# Side-chain replacements in a nanobody against an abasic site processing protein

The target was the abasic site processing protein from Gemmatimonadota.

Target sequence: MCGRYTLTAPEGALVEAFDVPSLTFDLQPRYNIAPGQPCPVVGEDREGRRIGLLEWGLLPAWKDEPKGPFINARAESVATKASFRDAFRRRRCLIPADGFYEWKTEDGKKRPYWLHPSDEGLLSFAGIWESWSRPGQEPRHGFAILTTDANAEVSQIHDRMPVIVEAGDRDAWLSRTSEAGALQRLTRPAPAGTLRLRPVSARVNRPSEDGPELLEPVADD

Starting nanobody, numbered sequentially along the chain: DVQLVESGGGLVQAGGSLRLSCAASGFTFDDNLMYWGRQAPGKGREWVSGINYDGSGTAYASSVKGRFTISRDNAKNTLYLQMNNLKPEDTALYYCARLELNPFRGRVKFYWGQGTQVTVSS

The two are predicted to dock like this:
């Protein structure tokens, strides 16, 4: 399950890559983004595209007692699951990242790897968002990252990966007029060779760790 | 001109039923989450029920769950509240509401209609 990622890119890179106005919040490099944290998210409506801060963890809006939060939604069922189908149809988003972590289990131990673009560019994960809101209470705005089957390189360490939306497909993913079949085709695993794996320090296991040293490769033995 | 016009209120005896309607205009109705709220005399406005875009997802305050049913007819731009087994404590001015939902622009707020009075006698 995708449960940790990085976003170290400066504001200008996000503005250019996602064709959005200047951000309305302070952006700092983050090396260990975890569930429950506020994260930059790209959304679009009829007035245009913007980046906002949403909590990583989606709460279904119409539940009496909301289950969740959900950090992931499986692309194979997102269009039909009650918790996700309305958000999938109407509230898609993109989550900027420059890499994500996954853990390989070997001999009962989990070893973390940082997965990052082969071309050293930005990733954008396919996501859905929702607001849980009641009059007289603070609203909660959250997102989930869509997951799909791992491609060749990711399958070496884990059986799932985030859905990665290529730059040329970002408009179609965000558009409210996109057909369901077209959206489903955008949720396939990224082509083989999209990502490289880097073994990293187990310090990343602690969500409170956050610094560039988390991305330093560890010595293989 | 966004308008939300409630109707169907009135005086009813305890144990009775009423069906409220809310006619919506001036916005794309099926593109909006819709809610019912109420305000009893001397109290603040409280949330009663909410419904998602196609009506497949609903939520209720604990005080009305099992007695009230929210529904919508997107072809008629109308929101409904079926209220059964009414109690004196249900006496209130009932409002329908539209949620403007755009956290990317800081616009997440409720817009309310004028309300329709429901009075439940004991």
């Amino acid at each position: 399950m995708c449960g940790r990622y990085t976003l170290t890119a400066p504001e200008g890179a996000l503005v250019e890559a996602f064709d959005v106005p200047s951000l309305t919040f302070d952006l700092q490099p983050r090396y260990n983004i975890a569930p429950g944290q506020p994260c930059p998210v790209v959304g679009e409506d009829r007035e245009g595209r913007r980046i906002g801060l949403l909590e990583w963890g989606l709460l279904p809006a119409w539940k009496d007692e909301p289950k969740g939060p959900f950090i992931n939604a499986r692309a194979e069922s997102v269009a039909t699951k009650a918790s996700f189908r309305d958000a999938f149809r109407r509230r898609r988003c993109l989550i900027p990242a420059d890499g994500f972590y996954e853990w390989k289990t070997e001999d009962g131990k989990k070893r973390p790897y940082w997965l990052h673009p082969s071309d050293e560019g930005l990733l954008s994960f396919a996501g859905i968002w929702e607001s849980w809101s009641r009059p007289g209470q603070e609203p909660r705005h959250g997102f989930a990252i869509l997951t799909t089957d791992a491609n060749a390189e990711v399958s070496q360490i884990h059986d799932r990966m985030p859905v990665i939306v290529e730059a040329g497909d970002r408009d179609a993913w965000l558009s409210r007029t996109s057909e369901a079949g077209a959206l489903q085709r955008l949720t396939r695993p990224a082509p083989a060779g999209t990502l490289r794996l880097r073994p990293v320090s187990a310090r990343v296991n602690r969500p409170s760790e956050d610094g560039p040293e988390l991305l330093e490769p560890v010595a293989d033995d | 001109d966004v308008q939300l016009v409630e109707s169907g209120g009135g005086l009813v005896q305890a144990g009775g039923s009423l069906r409220l309607s809310c006619a919506a205009s001036g916005f794309t109705f099926d593109d909006n989450l819709m809610y019912w709220g109420r305000q009893a005399p001397g109290k603040g406005r409280e949330w009663v029920s909410g419904i998602n875009y196609d009506g497949s997802g609903t939520a209720y305050a604990s005080s009305v769950k099992g007695r009230f049913t929210i529904s919508r007819d997107n072809a008629k731009n109308t929101l409904y509240l079926q209220m059964n087994n009414l109690k004196p404590e249900d006496t209130a001015l009932y409002y329908c509401a539209r949620l403007e939902l755009n956290p990317f622009r800081g616009r997440v707020k409720f817009y309310w209609g004028q309300g329709t009075q429901v009075t439940v006698s004991s």

All structures and outcomes were computed rather than measured, with each effect derived by comparing predicted interfaces.

## Asp30Glu, Arg107Tyr and Phe110Leu

In the starting binder, Asp30 made a backbone hydrogen bond to target Arg90, Arg107 formed a salt bridge with target Glu47, and Phe110 rested against target Arg134 and Pro135. The variant's predicted grip on the target loosened, so the starting design remained the parent sequence, the best so far.

Glu30 only grazed target Arg90, and neither Tyr107 nor Leu110 held a steady contact. Losing the charge pair at 107 was a plausible cause, although no replacement was tested alone.

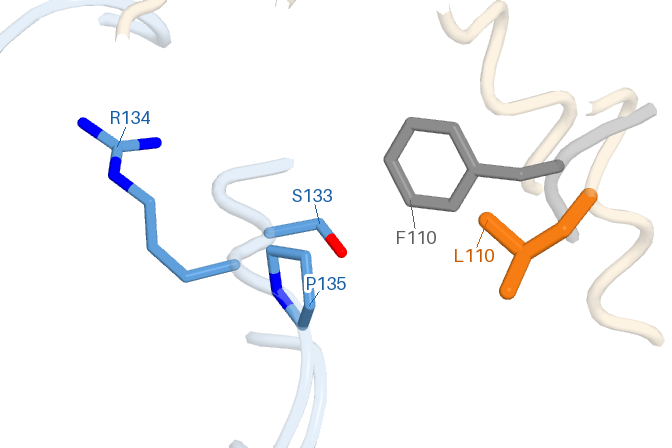
Phe110Leu beside target Ser133, Arg134 and Pro135, with the old side chain gray, the new one orange and target residues blue. The close-ups each come from a single predicted structure, whose polar contacts are dashed; the discussion ignores those that don't recur across predictions.

## Tyr35Arg, Tyr53Arg and Asn102Ser

Binder Tyr35 brushed target Ser133, Tyr53 lay against target Asp86 and Arg91 and hydrogen-bonded to the latter, and Asn102 hydrogen-bonded to target Asp45. With these replacements on the binder, predicted binding was far down on the parent sequence.

The variant could not be placed reliably, leaving its contacts unknown. Repulsion between Arg53 and target Arg91 may have contributed.

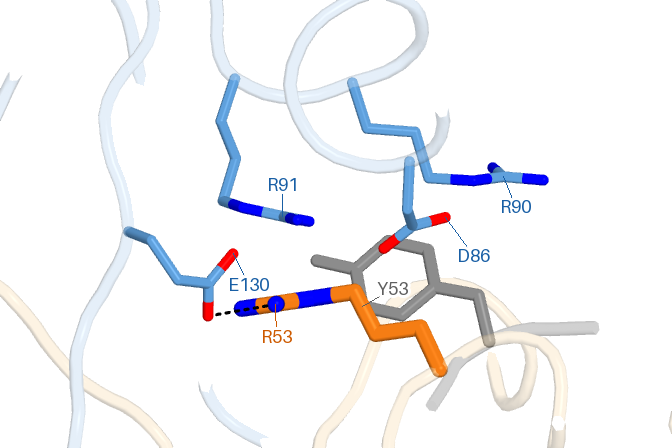
Tyr53Arg with target Asp86, Arg90, Arg91 and Glu130.

## Tyr53Phe, Thr58Ser and Leu101Val

Binder Tyr53 lost the hydroxyl available for bonding to target Arg91. Thr58, at the edge of target Trp62, and Leu101, against target Ser131, each became smaller. In this model, the replacements appeared to leave the binder better at binding the target, and all three entered the parent sequence.

Phe53 still met target Asp86, while Ser58 and Val101 kept their predecessors' contacts. The hydrogen bond seemed dispensable, but the contacts did not explain the gain.

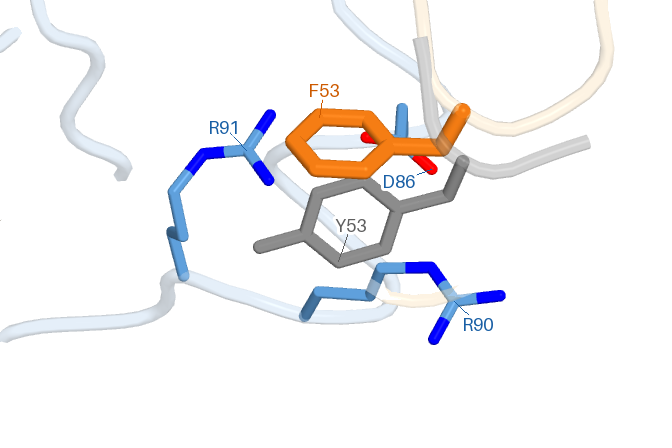
Tyr53Phe with target Asp86, Arg90 and Arg91.

## Ser58Lys and Val108Glu

Binder Ser58 scarcely reached target Trp62, and Val108, in the CDR3 loop, leaned on target Pro139. The variant's predicted affinity decreased relative to the parent sequence.

Lys58 remained peripheral, while Glu108 kept the proline contact and hydrogen-bonded to target Ser133. Neither new charge found a salt bridge, so the cost of partly removing them from water may have gone unpaid.

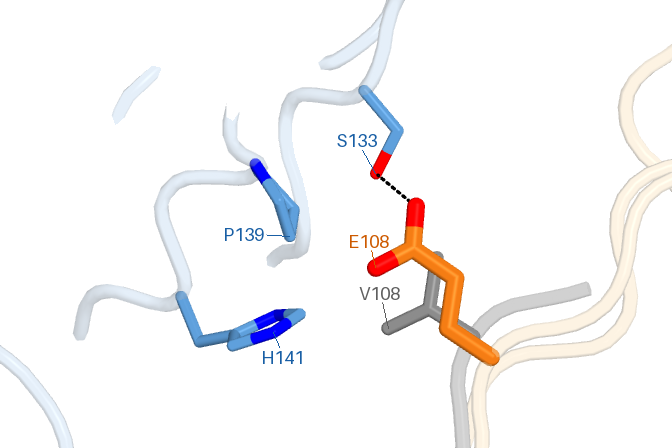
Val108Glu with target Ser133, Pro139 and His141.

## Val101Asn, Phe104Met and Arg105Trp

In CDR3, Val101 touched target Ser131, and Phe104 sat on a hydrophobic patch formed by target strand residues Val41, Val42, Gly43, Leu54 and Trp129. Binder Arg105 made salt bridges to target Asp45 and Glu47. The variant's modelled grip loosened greatly.

No dependable binding arrangement emerged. Exchanging a flat ring for flexible methionine while removing the adjacent positive charge probably undermined the loop's anchorage.

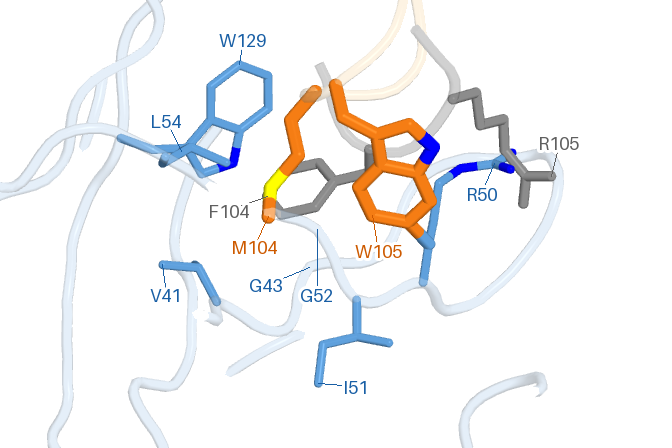
Phe104Met and Arg105Trp with target Val41, Gly43, Arg50, Leu54 and Trp129.

## Asp54Pro, Ser58Arg and Phe104Val

Binder Asp54 formed a salt bridge with target Arg85, Ser58 skimmed target Trp62, and Phe104 covered the hydrophobic patch. These replacements sent computed binding sharply down from the parent sequence.

The binder's position became uncertain. Valine was probably too short to cover the patch, though proline could also have distorted the CDR2 backbone.

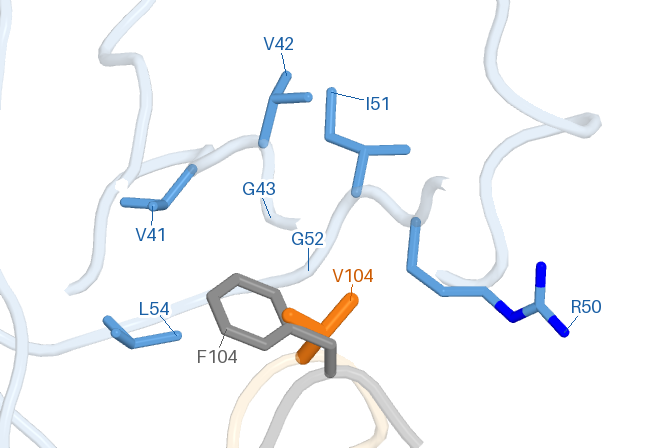
Phe104Val with target Val41, Val42, Gly43 and Leu54.

## Asn102Leu, Phe104Ile and Phe110Met

Binder Asn102 hydrogen-bonded to target Asp45, Phe104 occupied the patch, and Phe110 lay along target Ser133, Arg134 and Pro135. In this model, the replacements appeared to leave the binder much worse at binding.

The prediction gave no trustworthy complex. Isoleucine preserved hydrophobicity at 104, which hinted that ring shape mattered too, but leucine's inability to make a side-chain hydrogen bond at 102 offered another explanation.

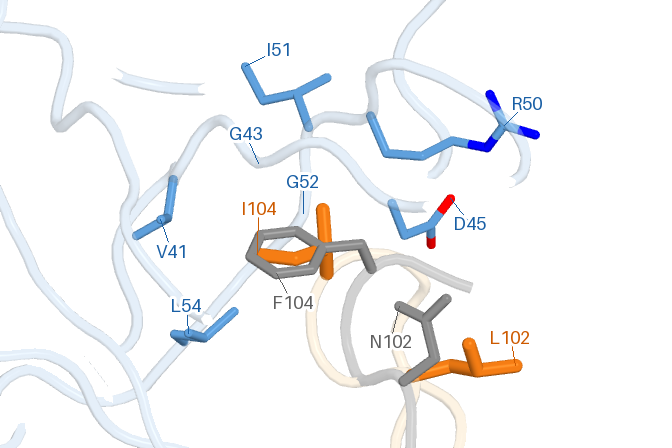
Phe104Ile and Asn102Leu with target Val41, Gly43, Asp45 and Leu54.

## Arg105Trp and Val108Thr

Binder Arg105 paired with target Asp45 and Glu47, despite lying near the positive target Arg50, and Val108 contacted target Pro139. Expected affinity for this variant fell below that of the parent sequence.

Trp105 spread over target Asp45, Glu47, Gly48 and Arg50 and hydrogen-bonded to the aspartate, while Thr108 made only glancing contacts. Broad packing apparently could not make up for the lost salt bridges, though the threonine may have shared responsibility.

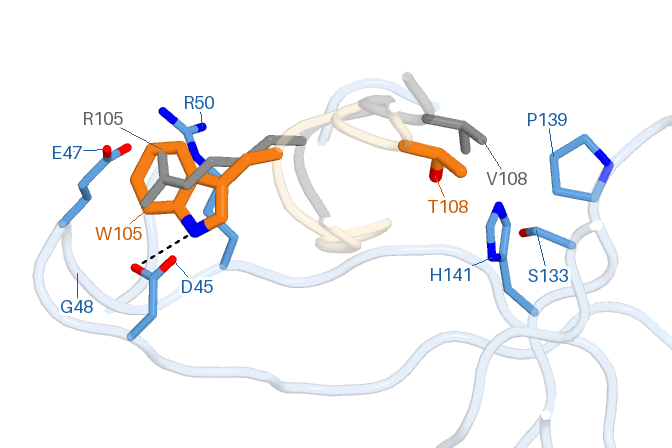
Arg105Trp and Val108Thr with target Asp45, Glu47, Arg50 and Pro139.

## Leu99Ser, Pro103Val and Val108Phe

Binder Leu99 grazed target Ser133, Pro103 nestled against target Leu54, Trp129 and His141, and Val108 met target Pro139. The variant's predicted grip slackened considerably.

Ser99 and Val103 kept the same partners, and Phe108 added packing against target Ser133, which binder Phe110 lost. These contacts did not account for so large a drop. Proline's rigidity may have helped hold the neighboring Phe104 in place.

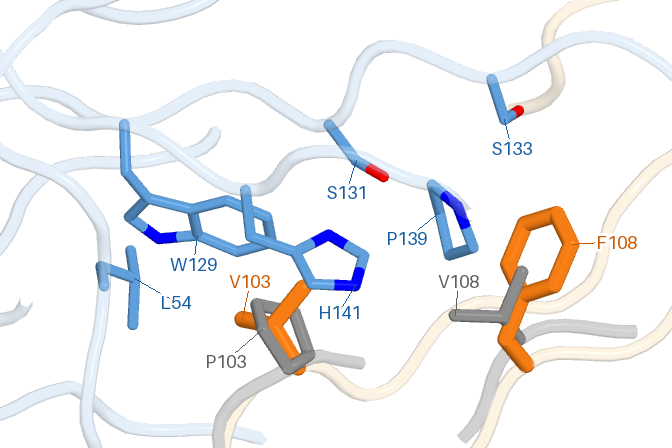
Pro103Val and Val108Phe with target Leu54, Trp129, Ser133, Pro139 and His141.

## Asp30Glu, Asp54Ala and Val108Ser

Binder Asp30 now hardly reached target Arg90, Asp54 paired with target Arg85, and Val108 rested on target Pro139. With these replacements, predicted binding went up, and all three joined the parent sequence.

The longer Glu30 packed against target Arg90 and formed a salt bridge with it, Ala54 met target Asp86, and Ser108 made little contact. The binder shifted, and its Asp31 traded target Arg90 for Arg176. Extra reach at 30 and removal of a negative charge near target Asp86 could both have helped.

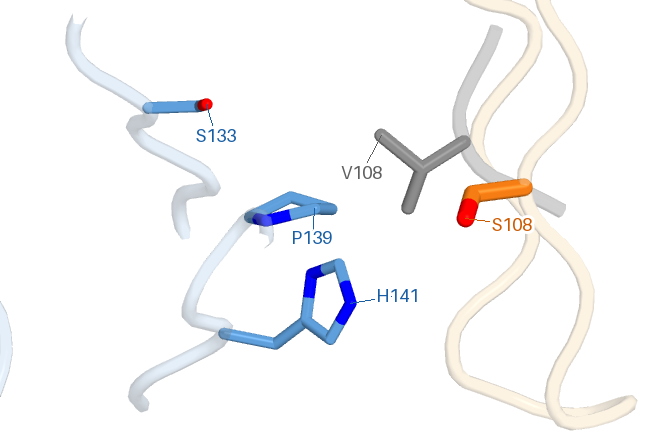
Val108Ser with target Ser133, Pro139 and His141.

## Phe53Trp, Gly57Asp and Leu99Met

Binder Phe53 lay against target Arg91 and Ser131, Gly57 lightly touched target Ala61 and Trp62, and Leu99 brushed target Pro139. The model suggested that these replacements left the binder far worse at binding.

Trp53 reached target Asp86, Arg90, Arg91 and Glu130, Asp57 bonded to target Trp62 and Lys63, and Met99 met target Ser133. However, binder Glu30 lost its hold on target Arg90, and Ala54 left target Asp86. The bulky indole may have displaced interactions worth more than those it added.

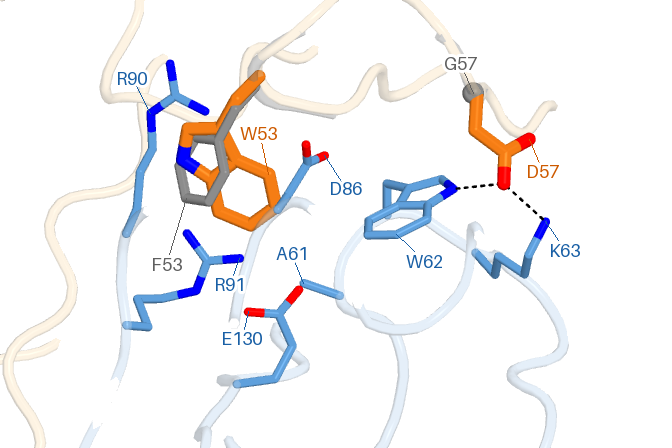
Phe53Trp and Gly57Asp with target Trp62, Lys63, Asp86, Arg90 and Arg91, the old binder overlaid on the new pose.

## Asp31Glu, Gly57Ser and Ser108Glu

Binder Asp31 paired with target Arg176, while Gly57 skirted target Ala61 and Trp62, and Ser108 skirted target Pro139. The variant's computed affinity decreased steeply relative to the parent sequence.

Glu31 kept the salt bridge, and Ser57 hydrogen-bonded to the target backbone. Glu108 bonded to target His141 but approached the negative target Glu138, and binder Tyr35 lost contacts with target Ser133 and Pro135. Charge repulsion, or the loss of glycine's backbone freedom, may have outweighed the new bonds.

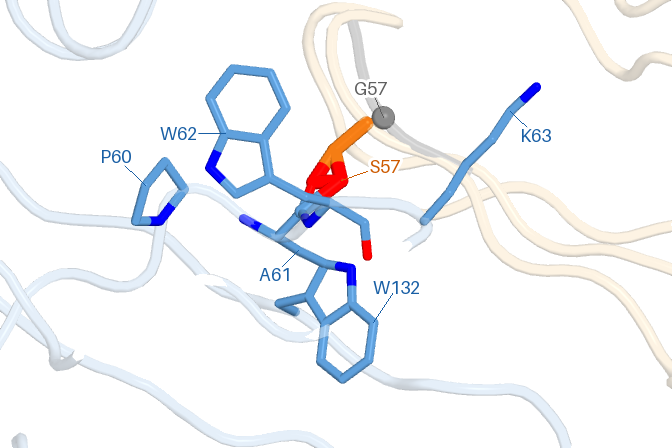
Gly57Ser with target Pro60, Ala61, Trp62 and Lys63.

## Asp31Ile and Phe53Arg

Binder Asp31 supplied the salt bridge to target Arg176, and Phe53 contacted target Arg91 and Ser131. The variant's grip was predicted to loosen greatly.

Ile31 found no lasting partner. Arg53 paired with target Glu130 but pressed its positive charge close to target Arg91. That repulsion and the missing bridge at 31 were both likely costs.

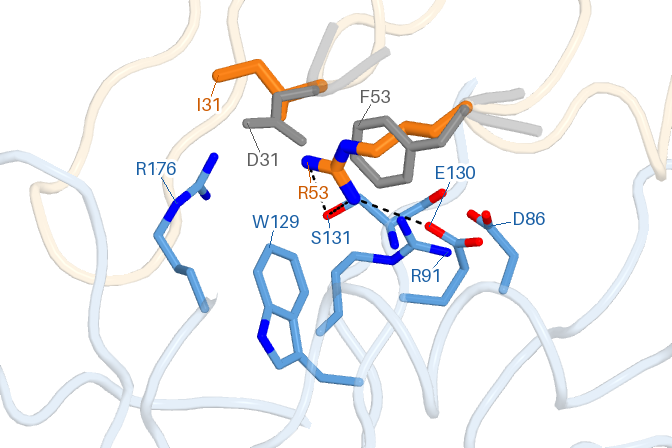
Phe53Arg and Asp31Ile with target Arg91, Glu130 and Arg176.

## Leu99Val, Phe104Asn and Arg105Lys

Binder Leu99 just reached target Pro139, Phe104 covered the hydrophobic patch, and Arg105 bridged target Asp45 and Glu47. With these replacements, modelled binding was far down against the parent sequence.

No reliable docking arrangement was found. Lysine preserved the positive charge, so suspicion fell mainly on Asn104, whose small polar amide was a poor match for a nonpolar surface.

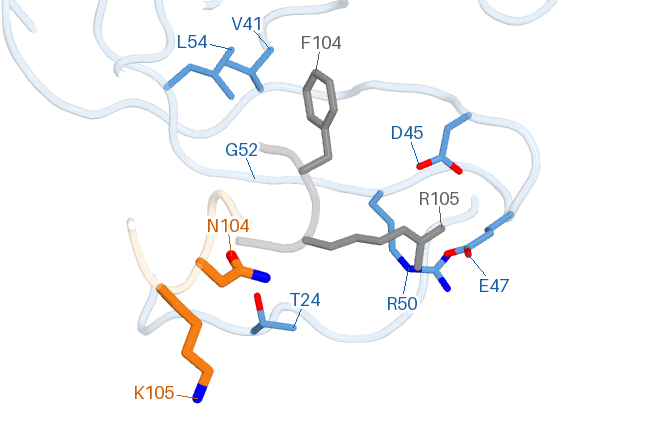
Phe104Asn and Arg105Lys with target Val41, Asp45, Glu47 and Leu54, the variant overlaid on the earlier design's pose.

## Gly50Asp, Asn102Glu and Phe104Val

Binder Gly50 grazed target Pro135, Asn102 hydrogen-bonded to target Asp45, and Phe104 lay across the target's strands. In this model, the replacements appeared to make the nanobody a much poorer binder.

Its placement was too uncertain to assign contacts. Valine again removed the ring, and Glu102 may have repelled target Asp45, but their effects could not be separated from that of Asp50.

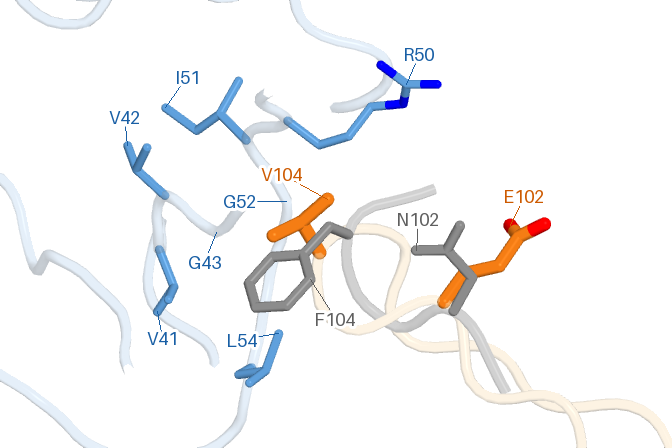
Phe104Val and Asn102Glu with target Val41, Val42, Gly43 and Leu54.

## Ser56Thr and Phe110Leu

Binder Ser56 lightly touched target Pro60 and Ala61, while Phe110 no longer had a steady target contact. The variant's predicted affinity increased relative to the parent sequence, and both replacements were kept.

Thr56 hydrogen-bonded to the backbone of target Pro60, Leu110 remained unengaged, and binder Val101 gained packing against target Pro139. Threonine's branch may have oriented its hydroxyl for bonding, although an indirect contribution from leucine remained possible.

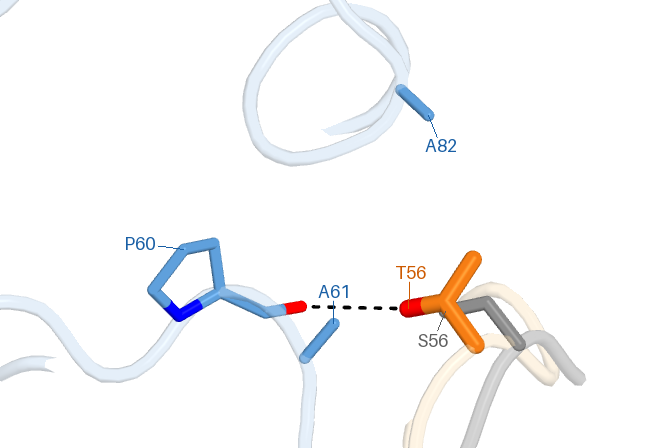
Ser56Thr with target Pro60, Ala61 and Ala82.

## The resulting design and what the target favored

The best design carried Asp30Glu, Tyr53Phe, Asp54Ala, Ser56Thr, Thr58Ser, Leu101Val, Val108Ser and Phe110Leu. It had a confidently modelled interface and was predicted to bind far better than the starting nanobody.

Final sequence: DVQLVESGGGLVQAGGSLRLSCAASGFTFEDNLMYWGRQAPGKGREWVSGINFAGTGSAYASSVKGRFTISRDNAKNTLYLQMNNLKPEDTALYYCARLEVNPFRGRSKLYWGQGTQVTVSS

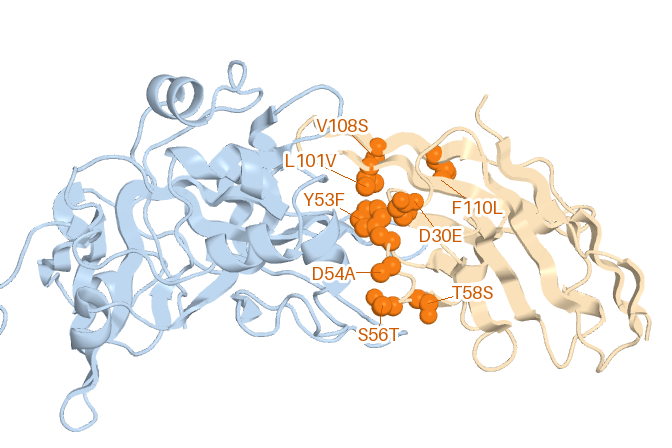
The whole final complex, with the target pale blue, the binder pale orange and side chains that differ from the start as orange spheres.

The predictions favored an intact CDR3 tip, with binder Pro103 and aromatic Phe104 on the hydrophobic surface around target Leu54 and Trp129. Every variant lacking Phe104 lost its reliable placement, although each carried other replacements too. Alongside, binder Asn102 offered a neutral hydrogen-bonding group, and Arg105 and Arg107 offered positive charges, to the acidic target loop bearing Asp45 and Glu47.

Elsewhere on the binder, the predictions favored acidic residues at 30 and 31 facing target Arg90 and Arg176, phenylalanine at 53 against target Arg91, alanine at 54 beside target Asp86, and threonine at 56 near the target backbone. Glycine at 57 and a small, neutral serine at 108 also accompanied the best results.

Because replacements came in groups, the warnings were also inferences. The predictions disfavored variants with arginine or tryptophan at 53, glutamate or phenylalanine at 108, or a replaced Pro103, Phe104, Arg105 or Arg107. Added contacts often failed to improve predicted binding when they displaced existing ones or brought like charges together.